User: The target is a VOC family protein from Alphaproteobacteria: MSTPISEHEPNLEQGPNLEHVNVTVTDPARTAELMNQIFGWKTRWHGPSLQGGYTYHVGTDDSYLALYTPSDPKDVDRNSKQTGNLNHVGVVVADLEAVEAQVKAAGFTPFNHANYKPGRRFYFHDNDNIEFEIVSYS

The starting binder is a nanobody: QVQLVETGGGLVQAGGSLRLSCATSGFLFKDTISGWYRQAPGKERELVASITYLGSTLYADSVKGRFTISRDNAKNTISLEMNSLKPDDTAVYYCNIFQVKKRAKSNWGQGTQVTVSS

Modelled complex:
């Protein structure tokens, strides 16, 4: 039994999509709250991980960060220059100035402002030294 | 069309209190970040406090512990309780709403003057 599918160009932008990235963090609940405060993202789910530790999923209906802390966390030297490490997370926003104000109020320091086409952007590091690139094409 | 109207400004002596209110209309309140900004003469507009639809708040360092932002999603209002006011808090205060999922830029009110005398 198949579900009817529209014959019109229903999925011009449908395809493989980046649904989530998993990042190990010191305090998933705190990072999830920061993402809500800065981007208005919502915690989609949280709970004990099947492999031990604790996880938050924070984002939109379509994509999210999985924020994981192991049950036995260790200090990790995060180095974005190491091959295979996460370099940064990019977030597109409609109002760059409004989001920058949230970043400052959250206690982080915006840097590397660039006004080159296409778009404008700035960066910040969170409490776990995760680098975010905030970009607006408006 | 979104409309924002601020009320509650005025003249108050240092150490006093004021409560600002922002009536909002013309949009769904879900998935927004709401805030109060202020602009003193000759200065750039700065964020004072913000609150998300779910109630998470941020405050500028200069007002932490003195100001409280709140929102009433049923009445579509955003409020700023300002205590222990200082002359440096003198500014025009603006209500602002940023819609997270929309491509629209922030919406602003007309502003309400707050003047704190020493």
């Amino acid at each position: 039994m198949s579900t009817p599918i529209s014959e019109h160009e229903p999925n011009l932008e449908q395809g493989p999509n980046l649904e989530h990235v998993n990042v190990t963090v010191t305090d998933p609940a705190r990072t999830a709250e920061l993402m809500n405060q800065i981007f208005g993202w919502k915690t989609r789910w949280h709970g004990p991980s099947l492999q031990g530790g604790y996880t938050y999923h924070v984002g939109t209906d379509d994509s999210y960060l999985a924020l994981y802390t192991p049950s036995d966390p260790k200090d990790v030297d995060r180095n974005s220059k190491q091959t295979g490490n996460l370099n940064h997370v990019g977030v597109v926003v409609a109002d760059l100035e409004a989001v920058e104000a949230q970043v400052k109020a959250a206690g982080f320091t915006p840097f590397n402002h660039a006004n080159y086409k296409p778009g404008r952007r700035f960066y910040f590091h969170d409490n776990d030294n995760i680098e975010f690139e905030i970009v607006s094409y408006s | 069309q979104v409309q924002l109207v601020e009320t509650g400004g005025g003249l108050v002596q240092a150490g006093g209190s004021l409560r600002l209110s922002c009536a909002t209309s013309g949009f769904l309140f879900k998935d927004t970040i709401s805030g109060w900004y202020r602009q003193a003469p000759g200065k750039e507009r700065e964020l004072v406090a913000s609150i998300t639809y779910l109630g998470s708040t941020l405050y500028a360092d200069s007002v932490k512990g003195r100001f409280t932002i709140s929102r009433d999603n049923a009445k579509n209002t955003i409020s700023l309780e300002m205590n222990s006011l200082k002359p440096d808090d003198t500014a025009v205060y603006y209500c602002n709403i940023f819609q997270v999922k929309k491509r629209a830029k922030s919406n602003w009110g007309q502003g309400t003057q707050v003047t704190v005398s020493s």

Where does it sit?

Expert: It lies across two helical stretches of the target, E33 to F39 and E97 to A106, and reaches nearby G40, K42, D61 and D95. The binder uses mainly CDR2 and CDR3, helped by CDR1 and the framework. Numbering is sequential along each chain, not an antibody scheme.

All structures and effects on binding here are computed, not measured. Each variant is built on and compared with the best design so far, called the template.

User: Binder L58, in CDR2, rests against target Q37, Q102, A105 and A106. Is L58→A predicted to make a weaker binder?

Expert: Yes, far weaker, so the template stays. The variant has no reliable modelled placement. Leucine spans both target helices, and alanine is probably too short to fill the space between them.

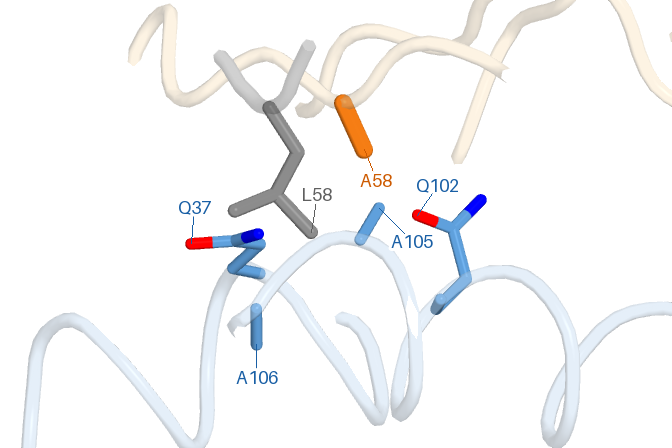
Binder L58→A, with the old side chain gray, the new one orange, and target Q37, Q102, A105 and A106 blue. Each close-up shows one of several predicted models, with close polar atoms joined by dashes; the discussion ignores those that don't recur across predictions.

User: Binder S56 hydrogen-bonds to target E33 and Q37, while binder K102, in CDR3, only grazes target A94. Would S56→D with K102→Y leave binding unaffected?

Expert: No, predicted binding drops sharply, and neither mutation is kept. The docking is too uncertain to give new contacts. Aspartate beside target E33 could be repelled, but the pair does not show which mutation is responsible.

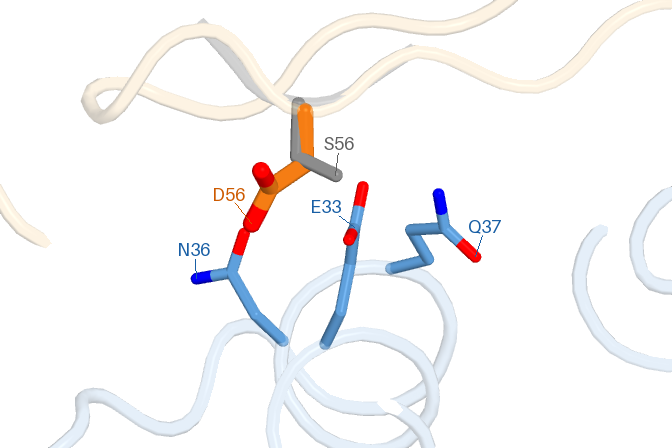
Binder S56→D, laid onto the template's pose, with target E33, N36 and Q37.

User: Binder T52, in CDR2, lies against target N36 and hydrogen-bonds to it. Is complex formation favoured or disfavoured by T52→V?

Expert: Strongly disfavoured in the prediction, so T52 stays. No dependable pose emerges. Valine is nearly the same size but has a methyl in place of the hydroxyl, which suggests that the hydrogen bond matters.

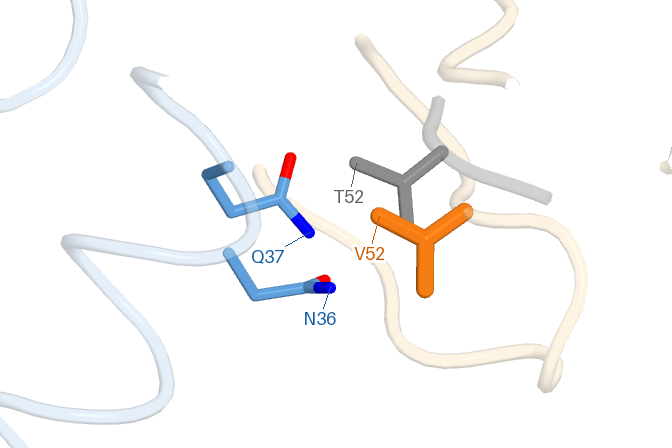
Binder T52→V beside target N36 and Q37.

User: Binder K102 has just that glancing contact with target A94. Does K102→F alone render the binder less effective?

Expert: Probably, though the prediction leaves some doubt, and the template is unchanged. Phenylalanine also only brushes A94. Elsewhere, binder T57 and S106 lose their backbone hydrogen bonds to target Q37 and D95 respectively, and binder K101 loses its salt bridge to target D61. The ring may shift the binder while finding no surface of its own to cover.

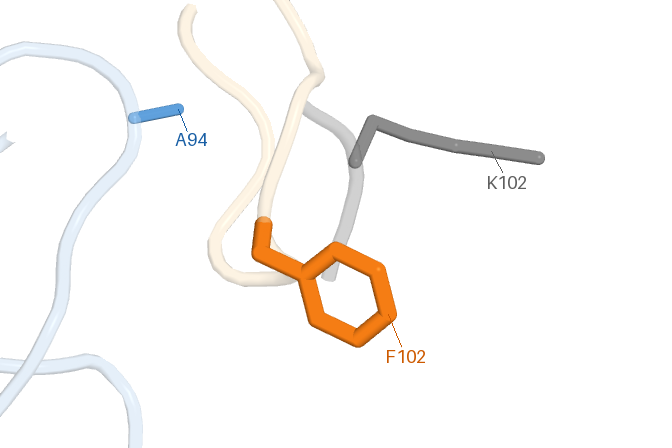
Binder K102→F near target A94, with the old binder laid onto the new pose.

User: Binder S106, in CDR3, hydrogen-bonds to target D95 through both backbone and side chain. Can you tell me whether S106→H improves or worsens binding?

Expert: It greatly worsens predicted binding, so serine remains. The modelled complex is uncertain. A small hydroxyl suits a close approach to a carboxylate, and the bulkier ring may disrupt that fit, backbone bond included.

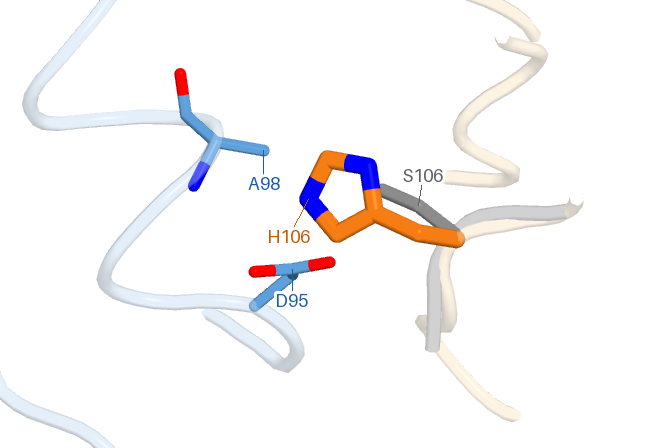
Binder S106→H, laid onto the template's pose, with target D95 and A98.

User: Back at binder S56, the partner of target E33 and Q37, does S56→G make a weaker binder?

Expert: Yes, it is predicted to be weaker and is not kept. Its position on the target is unresolved. Glycine removes the hydroxyl and loosens the backbone, and either could unsettle CDR2.

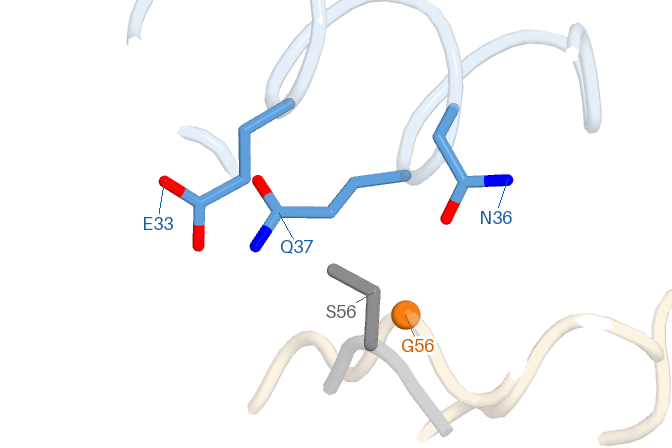
Binder S56→G near target E33, N36 and Q37.

User: Binder S50, in CDR2, hydrogen-bonds to target Q102. Is it true that S50→T would leave binding unaffected?

Expert: No, binding is predicted to rise, and this variant becomes the template. T50 only skims Q102, without the hydrogen bond, and binder V100 loses its contact with target F39. The contacts do not explain the gain. Threonine's branched side chain might steady the local backbone.

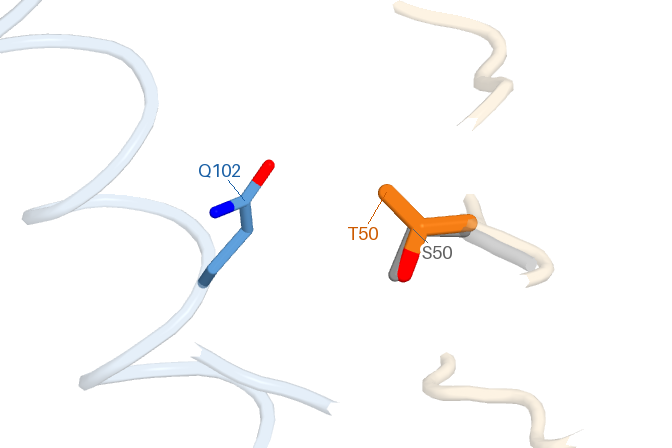
Binder S50→T beside target Q102.

User: Binder Y59, in CDR2, lightly touches target A105, as binder K102 does target A94. Do Y59→I and K102→R together favour or disfavour complex formation?

Expert: They favour it in the prediction, and both join S50→T in the template. I59 still only grazes A105, and R102 has no consistent target partner. Binder Y53 gains a hydrogen bond to the backbone of target G40, while binder D31 loses a salt bridge to target K42. The benefit may be indirect, and neither mutation can be credited alone.

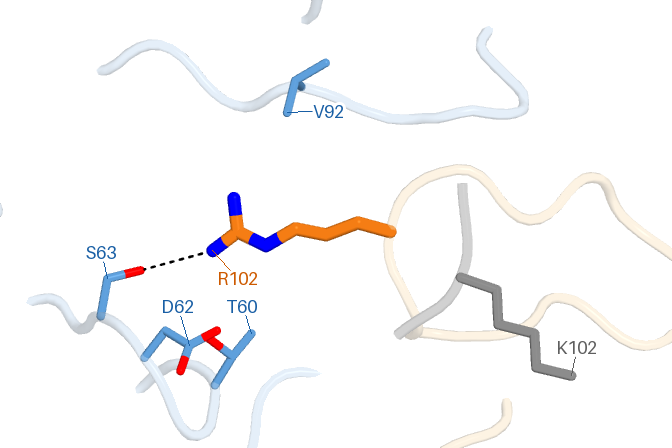
Binder K102→R with target T60, D62, S63 and V92.

User: Given the hydrogen bonds from binder S56 to target E33 and Q37, does S56→T render the binder less effective?

Expert: Yes, far less effective by prediction, so S56 stays. There is no trustworthy pose to inspect. Threonine keeps the hydroxyl, but its extra methyl may crowd the site or turn the hydroxyl away. Together with the glycine and aspartate variants, this suggests a need for a small, neutral, unbranched hydrogen-bond donor.

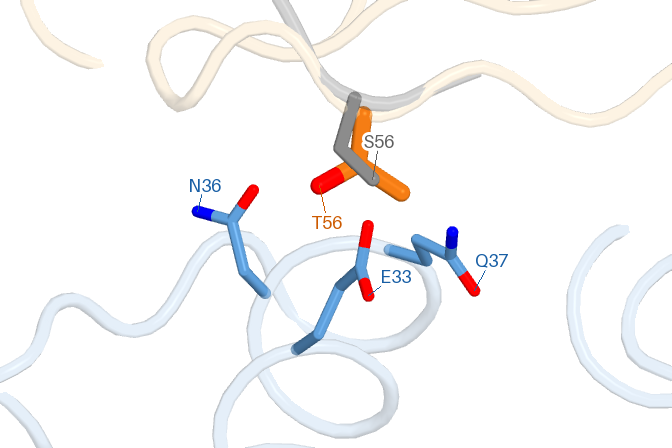
Binder S56→T, laid onto the template's pose, with target E33, N36 and Q37.

User: Binder L58 nestles among target Q37, Q102, A105 and A106. Does L58→M improve or worsen binding?

Expert: It worsens computed binding severely and is dropped. The binder no longer settles convincingly on the target. Methionine is hydrophobic and similar in volume, but longer and more flexible, so leucine's branched shape seems to matter as well as its bulk.

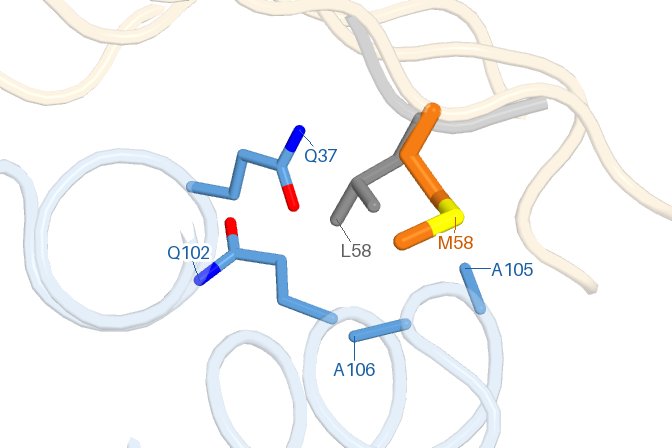
Binder L58→M, laid onto the template's pose, with target Q37, Q102, A105 and A106.

User: In the template, binder L54 in CDR2 leans on target N36. Does L54→V make a weaker binder?

Expert: Yes, a much weaker one is predicted, so L54 is retained. The new contacts cannot be placed reliably. Valine may fall short of the target, or its branching near the backbone may suit this loop poorly.

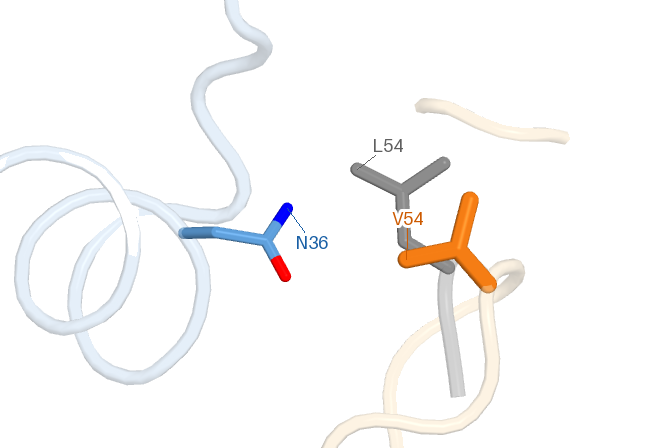
Binder L54→V, laid onto the template's pose, with target N36.

User: Binder R103, in CDR3, makes only slight contact with target V92 and A94. Would R103→N leave binding unaffected?

Expert: No, predicted binding falls steeply, and R103 stays. N103 grazes only A94. Binder Y53 loses its hydrogen bond to target G40, and binder S106 its backbone bond to target D95. Binder K105 also moves away from the like-charged target R120, apparently without compensating. Arginine may help position CDR3 despite touching the target so little.

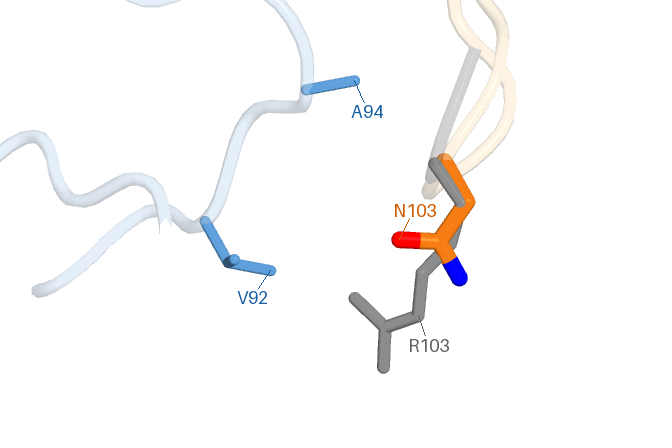
Binder R103→N near target V92 and A94.

User: Binder T57 makes a backbone hydrogen bond to target Q37, and binder L58 contacts target Q37, Q102, A105 and A106. Is complex formation favoured or disfavoured by T57→P with L58→T?

Expert: Heavily disfavoured, the prediction says, and neither is carried forward. No clear binding arrangement appears. Proline removes the backbone NH and restricts the chain, while threonine is smaller and more polar than leucine. Either could account for the loss.

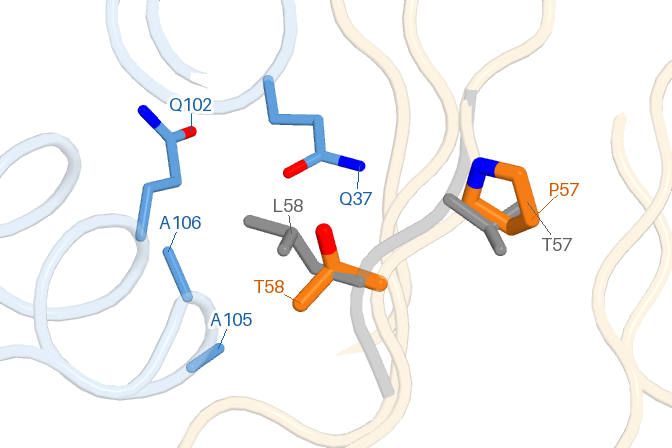
Binder T57→P and L58→T, laid onto the template's pose, with target Q37, Q102, A105 and A106.

User: Binder L58 has both polar and nonpolar neighbours in target Q37, Q102, A105 and A106. Does L58→N render the binder less effective?

Expert: Yes, it is expected to bind far less well, so leucine stays. The pose is again uncertain. Asparagine is branched like leucine, but its amide is probably costly to bury against the target's alanines. The variants here all point to a need for leucine's combination of size, shape and hydrophobicity.

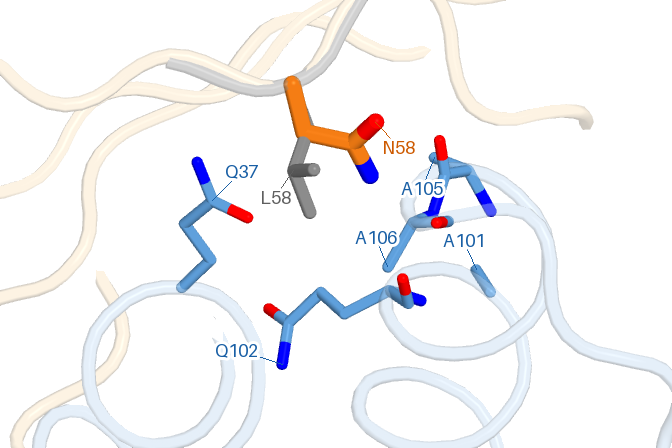
Binder L58→N, laid onto the template's pose, with target Q37, A101, Q102, A105 and A106.

User: Binder Y53, in CDR2, hydrogen-bonds to the backbone of target G40. Can you tell me whether Y53→D improves or worsens binding?

Expert: It improves predicted binding and enters the template. D53 trades that hydrogen bond for a salt bridge with target K42, and binder D31 regains its own bridge to the same lysine. Negative charge probably suits this edge of the site, where the starting binder places its positive K30 and K101 close to target K42.

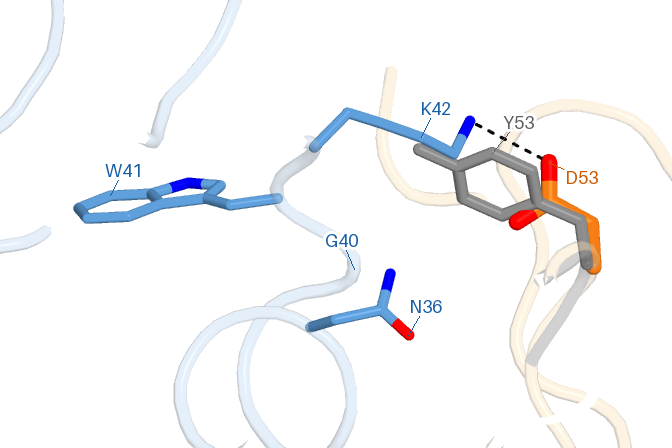
Binder Y53→D with target N36, G40, W41 and K42.

User: Which design is best overall?

Expert: The one carrying S50→T, Y53→D, Y59→I and K102→R. It is predicted to bind far better than the start, and its interface is modelled with confidence.

Its sequence is: QVQLVETGGGLVQAGGSLRLSCATSGFLFKDTISGWYRQAPGKERELVATITDLGSTLIADSVKGRFTISRDNAKNTISLEMNSLKPDDTAVYYCNIFQVKRRAKSNWGQGTQVTVSS

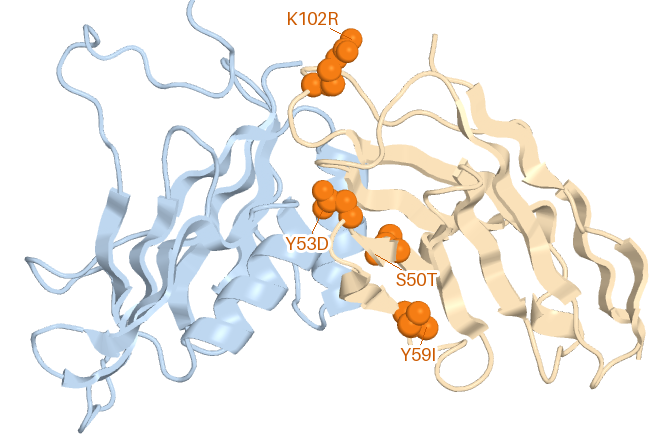
The whole final complex, with the target pale blue, the binder pale orange, and side chains that differ from the start as orange spheres.

User: What does this target want from a binder?

Expert: The predictions favour a closely fitted CDR2. That means leucine at binder position 58 between the target helices, leucine at 54, the T52 hydroxyl for target N36, and a compact serine at 56 for target E33 and Q37. In CDR3, they favour a small S106 against target D95 and keeping R103, possibly for loop support.

Binder Y37, L47 and F98 cover the target's surface from D95 to A105, while binder K101 and K105 pair with target D61 and E97 respectively, though no variant tests those positions.

The predicted gains come beside these central contacts: aspartate at binder position 53 facing target K42, threonine at 50, and I59 with R102 as a pair. The predictions argue against shrinking or reshaping the two CDR2 leucines, making position 58 polar, removing the hydroxyl at 52 or 56, or enlarging the serines at 56 and 106. With less certainty, they also disfavour an aromatic ring at binder position 102.